# Mutating a minibinder against a protein-L-isoaspartate O-methyltransferase

The target is a protein-L-isoaspartate O-methyltransferase from Micromonospora, or possibly one domain of it. Its binding site combines an exposed β-strand edge with neighbouring helices and loops.

Target sequence: MAGSALDTLPADDASARLVDQLLADQWITSPAVRAAFRGVPRHLFAADGISLDVAYTNDVIITRRGPDGRATSSISAPWLQAYMLEQAGLRPGARVLEVGSGGYNAALIADIFGPGGTVTTVDIDAAVIDRARTTLDRAGYRQVTSRMVYAVMRRR

Starting binder, 88 residues: RRTLYAVVYSDDDDSDVDVEELKEFVEVILEIYAEFDDDDDDDDDVIIIVQTNFPPLLIHVTRSDGSIRLEVIVFNDNGVTFFDFIVL

A model of the two together, with the target as the first chain:
């Protein structure tokens, strides 16, 4: 007897509910973006042990803060990520340089491309890039290249 | 350093985006792009996606004949604003 769909996961259920919300609000309009959001495990990029309810809320997740309390690393709200991905015009053969997402947005882009494009994710923070590399490999996105960059910004 | 020339186009006023701040930010992005684009492809398009505390940016980079064009889309609460930057 086949188990119910609920036997396969709380994370898949949380992801499906988020995607249904993004579709209903028309932030997601293409099949490729829909498939990427369904396939990429957002919770792994946020933090070990994050609750699924928090990870799959349509809101920003702050992942690091500086001494002054300002966020220095975050994962964007899903609606904004969907909006930007729908506007990006991703097509086969494109090369994408993705900045500052901790790997999650890069994974979404890689999923949208399949074998047809390349994605490099970069950050000035070595800890962010190291964790992004680990998470991308764990989530099955080894094709994403990750690099630390030395560019200096007076403001973030 | 090459000179960045900005051609700003927007029919909408976004009070949170200062053109001079955007230019400085784009200059930093160009430094990152230069480290990334080490020469080996004369491929037409690079898309740069920045999702940070600065307004989120989408940049299409086109290289031709020693010049670099950046078409910048800034995302904000009211929609998008377009900017063009050229580096010769």
């Amino acid at each position: 007897m086949a188990g119910s769909a609920l036997d396969t996961l709380p994370a898949d259920d949380a992801s499906a509910r988020l995607v249904d919300q993004l579709l209903a609000d028309q932030w997601i309009t293409s099949p490729a973006v829909r498939a990427a959001f369904r396939g990429v495990p957002r919770h792994l990029f946020a933090a070990d042990g994050i609750s699924l309810d928090v990870a799959y809320t349509n809101d920003v997740i702050i992942t690091r803060r500086g001494p002054d309390g300002r966020a220095t690393s975050s994962i964007s709200a899903p609606w904004l990520q969907a909006y930007m991905l729908e506007q990006a015009g991703l097509r086969p053969g494109a090369r994408v340089l993705e900045v500052g997402s901790g790997g999650y947005n890069a994974a979404l882009i890689a999923d949208i491309f399949g074998p047809g494009g390349t994605v490099t994710t970069v950050d000035i923070d070595a800890a962010v890039i190291d964790r992004a590399r680990t998470t991308l490999d764990r989530a099955g996105y080894r094709q994403v290249t990750s690099r630390m960059v030395y560019a200096v910004m007076r403001r973030r | 350093r090459r000179t960045l020339y900005a051609v700003v186009y927007s029919d909408d006023d976004d009070s949170d985006v200062d053109v001079e701040e955007l230019k400085e930010f784009v200059e930093v992005i160009l430094e990152i792009y230069a480290e990334f684009d080490d020469d080996d492809d004369d491929d037409d398009d690079v898309i740069i996606i920045v999702q940070t505390n600065f307004p989120p940016l989408l940049i299409h980079v086109t290289r031709s004949d020693g010049s670099i064009r950046l078409e910048v889309i800034v995302f904000n609460d009211n929609g998008v604003t377009f900017f063009d930057f050229i580096v010769l």

All structures and effects on binding described here are computed rather than measured.

The binder's first strand pairs with the target's strand edge, with I47 and I49 forming backbone hydrogen bonds to target R95, L97 and V99. Its first helix lies against target L97, V149 and M153, while binder P56, L58 and F75 cover the target helix spanning L80 to A88. This design serves as the current lead until a mutant surpasses it.

## 1. Y33N, E35R and D43S

If Y33N, E35R and D43S are made, binding is predicted to be poorer, so the lead stays. In the binder's helix, N33 sits more firmly against target L97 than the tyrosine did, and R35 gains a hydrogen bond to the backbone of target Y150. Loop position 43 remains unengaged, while binder V46 loses target R95. These mixed changes do not clearly explain the decline.

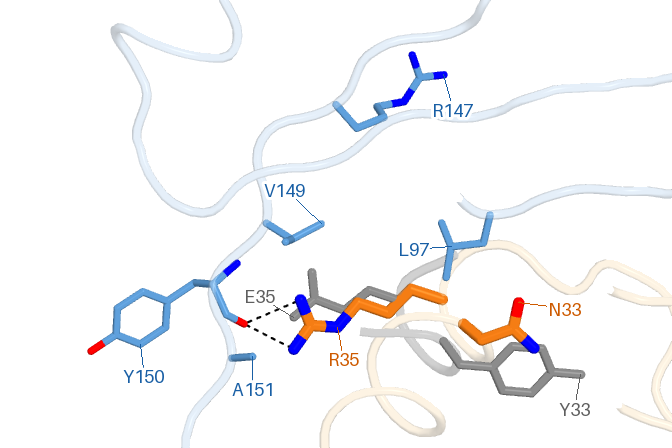
E35R and Y33N near target L97, R147 and Y150, with old side chains in gray, new ones in orange and target residues in blue. Throughout, dashed lines are the polar contacts of just the one model drawn; the description keeps to bonds found in a majority of the models.

## 2. V46L and F54Y

When introduced into this binder, V46L and F54Y impair predicted binding and are discarded. On the first strand, L46 keeps valine's contact with target R95 and also reaches V96. Loop position 54 makes no lasting contact either way. Binder R63 now approaches target R95, so charge repulsion may offset the extra packing.

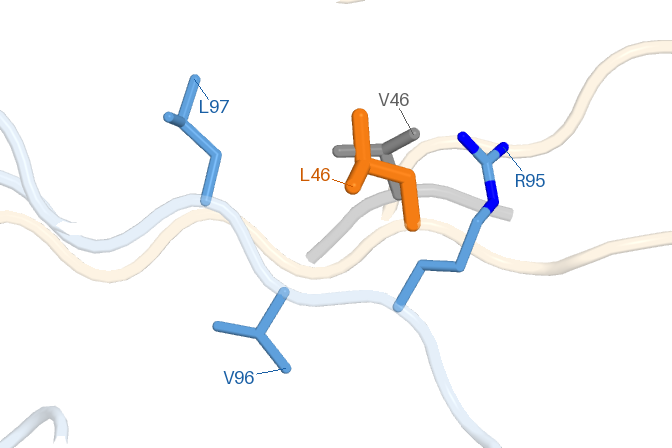
V46L beside target R95, V96 and L97.

## 3. N53D and F54Y

The computed affinity of the N53D/F54Y mutant comes out even with the current lead, which is retained. Binder N53 hydrogen-bonds to the backbone of target A71, whereas D53 only grazes it, and Y54 stays free. Elsewhere, a new salt bridge from binder D37 to target R95 may balance a lost hydrogen bond from binder Q51 to target Q81.

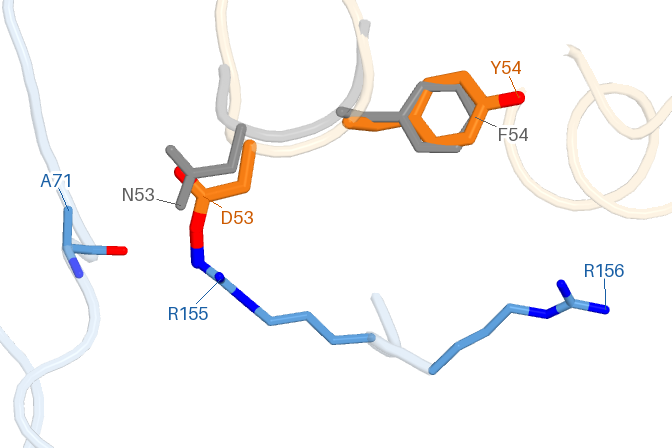
N53D and F54Y with target A71, R155 and R156.

## 4. F25M and F75L

Following F25M and F75L, the complex shows impaired binding in the model, and neither is kept. On the binder's third strand, F75 spans target L80, Y83, M84 and Q87, but leucine reaches only Y83 and M84. In the binder's helix, M25 largely gives up phenylalanine's contact with target M153. Losing either broad ring could contribute.

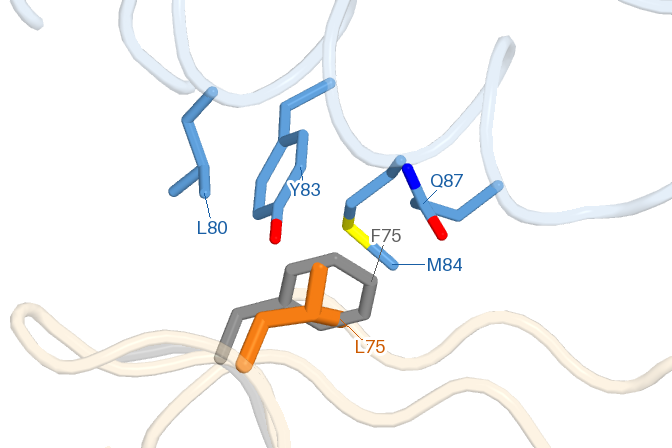
F75L against target L80, Y83, M84 and Q87.

## 5. E21K, F25Q and N53L

The E21K/F25Q/N53L mutant is predicted to bind about as strongly as the current lead and does not replace it. K21 loses a salt bridge to target R155, Q25 loses packing against target M153, and L53 loses the hydrogen bond to target A71. These helix and loop contacts therefore seem dispensable.

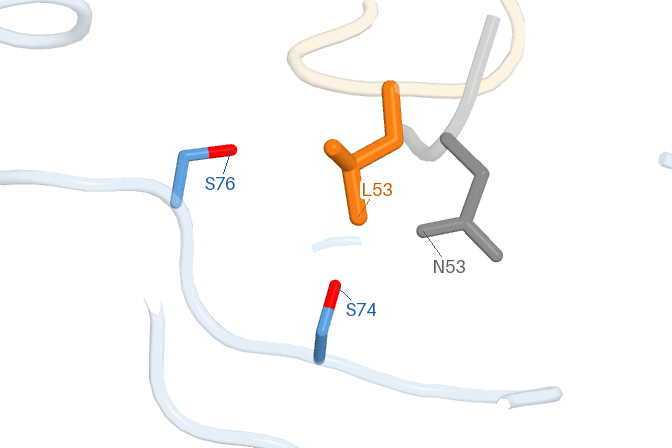
N53L near target S74 and S76, with the old binder overlaid on the new pose.

## 6. F25Y and V28I

With F25Y and V28I, the modelled interaction is essentially unaffected, and the lead stands. Both helix positions originally rest against target M153, and neither new side chain holds that contact. This again suggests that covering M153 contributes little by itself.

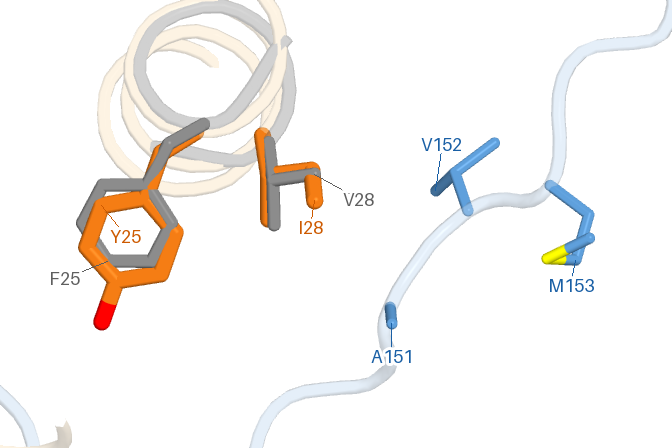
V28I and F25Y near target A151, V152 and M153.

## 7. I48V and L58H

If I48V and L58H are made, binding is expected to be poorer, so both are dropped. V48 still meets target L97. On the second strand, H58 retains leucine's contacts with target Q87 and A88 and adds packing and a hydrogen bond at M84. However, binder H60 loses its hydrogen bond to target A88, and binder I32 leaves target A151. A polar ring may suit this largely nonpolar patch poorly, although the smaller valine could also matter.

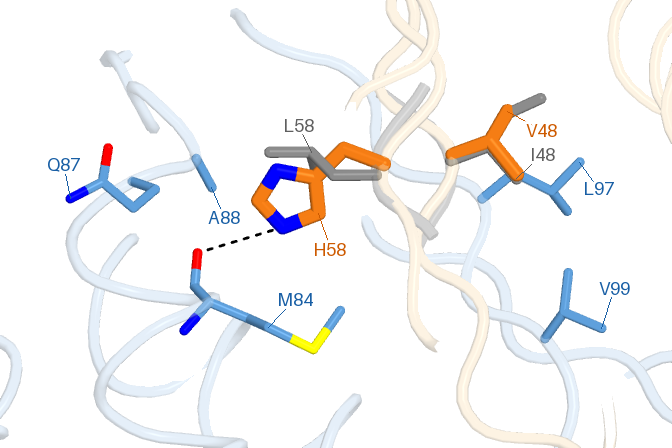
L58H and I48V with target M84, Q87, A88 and L97.

## 8. I49F and N53D

Introducing I49F and N53D improves predicted binding, and this mutant becomes the current lead. On the first strand, I49 touches target V96 and I109. F49 preserves these contacts and the strand pairing while extending to target M84, L85, A88, L90 and E98, apparently filling a mostly hydrophobic pocket between helix and strand.

Binder residue 53 switches its hydrogen bond from the backbone of target A71 to that of R156. Since N53D brought no gain in mutant 3, F49 is the likelier cause, though it is not tested alone.

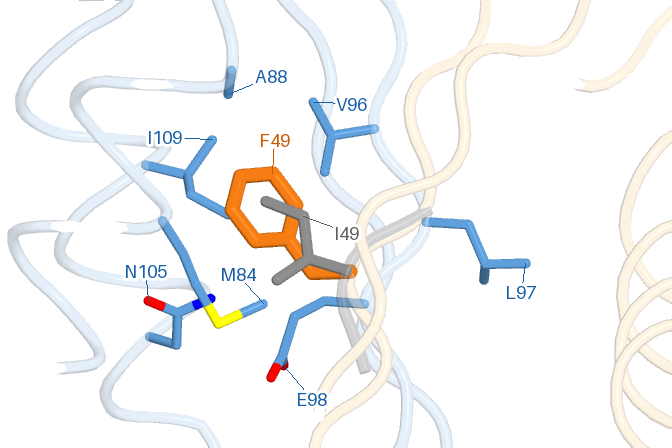
I49F among target M84, A88, V96, E98 and I109.

## 9. D53F and F75A

The predicted affinity of the D53F/F75A mutant falls behind the current lead, and it is set aside. F53 loses the hydrogen bond to target R156. A75 retains only target L80, giving up Y83, M84 and Q87. Together with mutant 4, this suggests that the target helix favors a large ring at binder position 75.

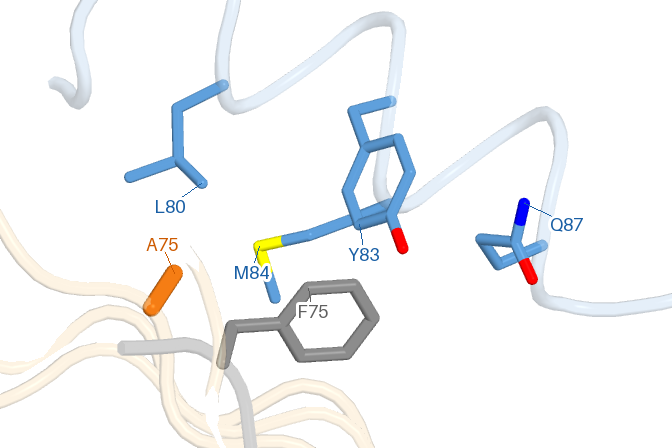
F75A opposite target L80, Y83, M84 and Q87.

## 10. V28D, F36Y and F54Y

Following V28D, F36Y and F54Y, the complex shows improved computed binding, and all three join the current lead. In the helix, D28 keeps valine's contact with target M153, adds R154 and hydrogen-bonds to the R154 backbone. Y36 preserves the ring's packing against target L97 and T120 while adding packing and a hydrogen bond with R95.

Y54 loses a faint contact with target R155. The helix mutations plausibly help by adding polar bonds without sacrificing packing, but their effects cannot be separated.

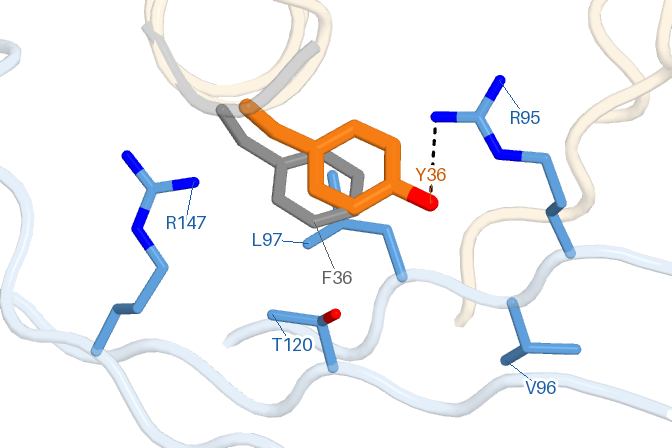
F36Y beside target R95, L97 and T120.

## 11. N78G and V80H

The N78G/V80H mutant seems, in the model, to bind about as strongly as the current lead, which stays. Loop residue G78 newly brushes target W27, W79 and Y83. On the fourth strand, H80 keeps valine's packing against target Y83 and adds a hydrogen bond, which may merely replace one with water.

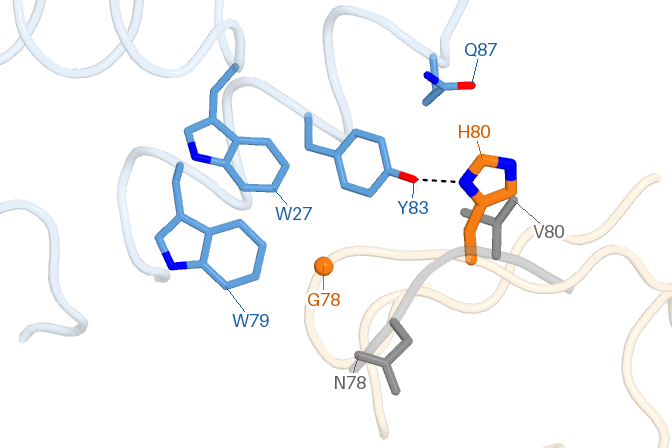
V80H and N78G near target W27, W79 and Y83.

## 12. V46L, Q51S and P55S

With V46L, Q51S and P55S, the predicted interaction suffers greatly, and the mutant is rejected. In the current lead, Q51 hydrogen-bonds to target S76 and lies against M84. The shorter serine keeps the backbone pairing with target V99 and touches S101, but reaches neither former partner.

L46 again adds target V96, loop position 55 stays unengaged, and binder D37 loses its salt bridge to target R95. Both strand mutations may contribute to the drop.

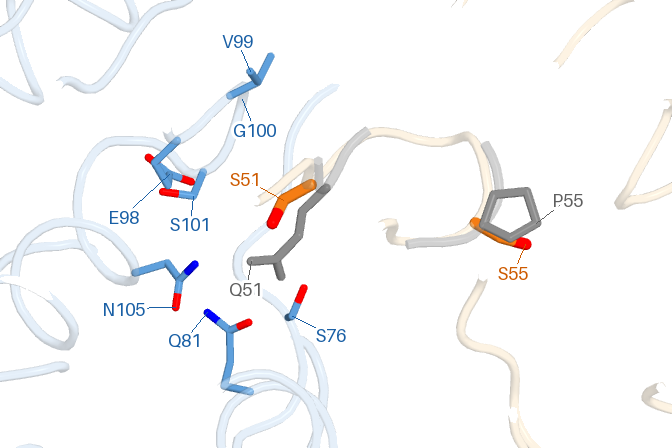
Q51S and P55S with target S76, V99 and S101.

## 13. D45N and D53E

If D45N and D53E are made, predicted binding is comparable, so the lead is unchanged. Binder residue 45 skims target R95 before and after, while residue 53 trades a marginal contact with target R155 for one with A71. Such loosely engaged loop positions appear to tolerate conservative changes.

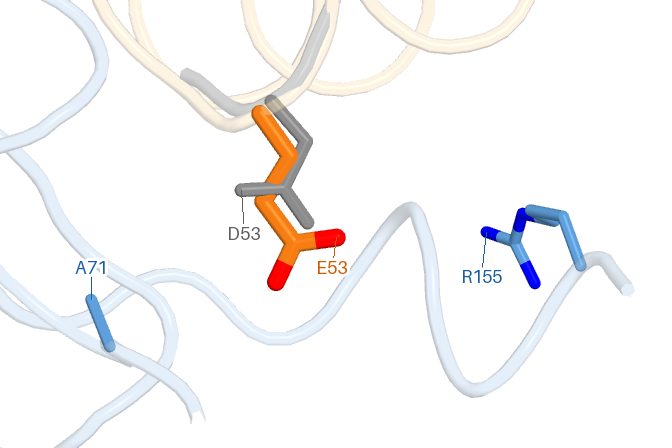
D53E with target A71 and R155.

## 14. V46L and G79K

Introducing V46L and G79K impairs modelled binding, and neither is carried forward. L46 contacts target R95 as valine does, but binder Y36 loses both its packing and its hydrogen bond there. On the fourth strand, K79 loses glycine's slight contact with target Y83. Each mutant containing V46L has fared worse, perhaps because leucine disturbs the arrangement around target R95, although other mutations always accompany it.

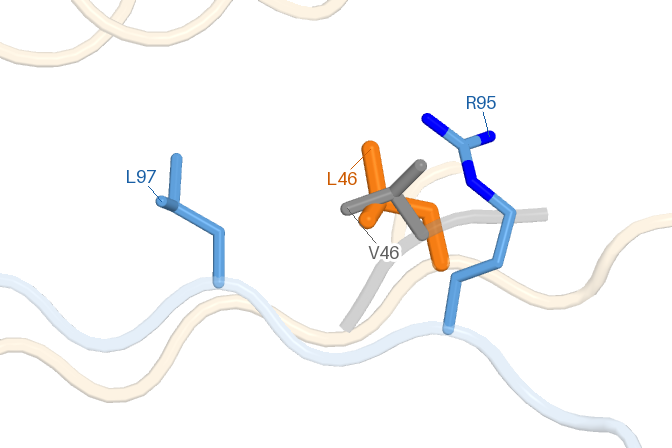
V46L next to target R95 and L97.

## 15. I32A and E35F

The computed affinity of the I32A/E35F mutant comes out behind, leaving the current lead in place. Helix residue I32 covers target V99, V149 and M153, whereas alanine meets only V152. Binder E35 rests on target V149 and hydrogen-bonds with R147, Y150 and A151, but phenylalanine merely grazes R147. Lost nonpolar bulk and lost hydrogen bonds are both plausible causes.

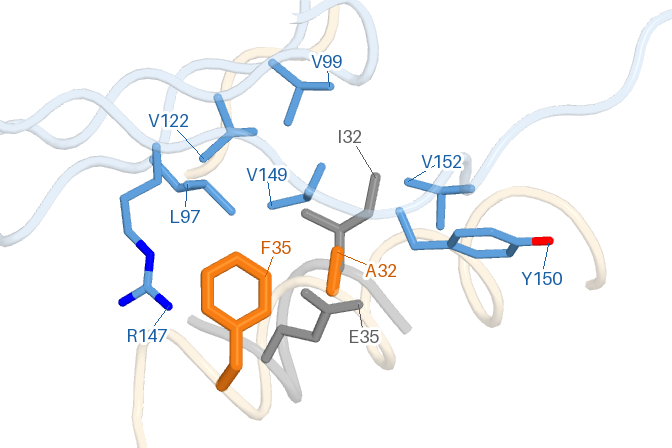
I32A and E35F with target V99, R147, V149, Y150 and V152.

## 16. D45W and I47D

Following D45W and I47D, the complex shows weaker predicted binding, and both are discarded. W45 exchanges a faint contact with target R95 for packing against A94. D47 retains the backbone bonds to target R95 and L97, while binder L58 loses target M84. The contacts explain little, but placing a charge in a largely hydrophobic strand interface may be costly.

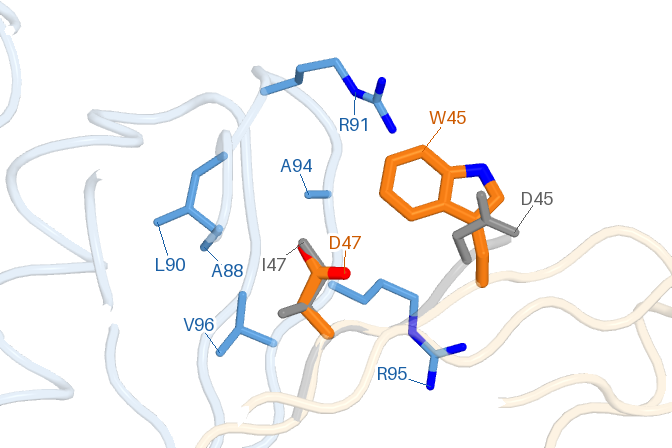
I47D and D45W near target L90, A94 and R95.

## 17. E35Q, F49L and L57F

The E35Q/F49L/L57F mutant is predicted to bind far less strongly than the current lead and is rejected. L49 maintains the strand pairing but, within the target pocket, touches only M84 and I109. Q35 keeps its bonds to target R147 and Y150 while losing V149 and A151. Binder position 57 hardly meets target M84 in either form. An underfilled pocket probably contributes, possibly compounded by the looser helix contacts.

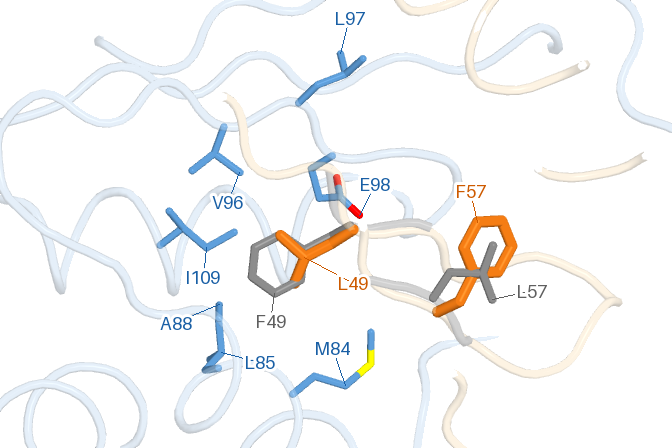
F49L and L57F with target M84, L85, A88, V96 and I109.

## What the target wants from a binder

The best design is mutant 10, which carries V28D, F36Y, I49F, N53D and F54Y. It is predicted to bind far better than the starting design, and its interface is modelled with confidence.

Final sequence: RRTLYAVVYSDDDDSDVDVEELKEFVEDILEIYAEYDDDDDDDDDVIIFVQTDYPPLLIHVTRSDGSIRLEVIVFNDNGVTFFDFIVL

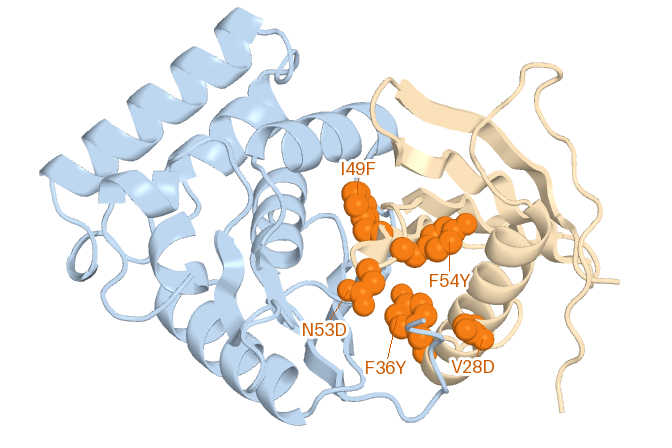
The final complex, with the target in pale blue, the binder in pale orange and side chains that differ from the start as orange spheres.

The predictions favor a binder strand that pairs with target R95, L97 and V99 and places phenylalanine at position 49 in the adjacent pocket. Along that strand, they favor compact V46, nonpolar I47 and I48, and a long polar Q51. Aromatic F75 and aliphatic L58 on the binder cover the target helix around M84.

In the binder's helix, the preferred combination is a bulky nonpolar I32, acidic D28 and E35 to bond with the target loop's backbone, and Y36 to provide both packing and a hydrogen bond at target R95. Binder positions 21, 25, 53, 78 and 80 appear more tolerant.

Because the mutations come in groups, these individual preferences remain inferences. With that limit, the predictions argue against shrinking binder residues 32, 49, 51 or 75, enlarging residue 46, replacing E35, or putting aspartate at 47 or histidine at 58.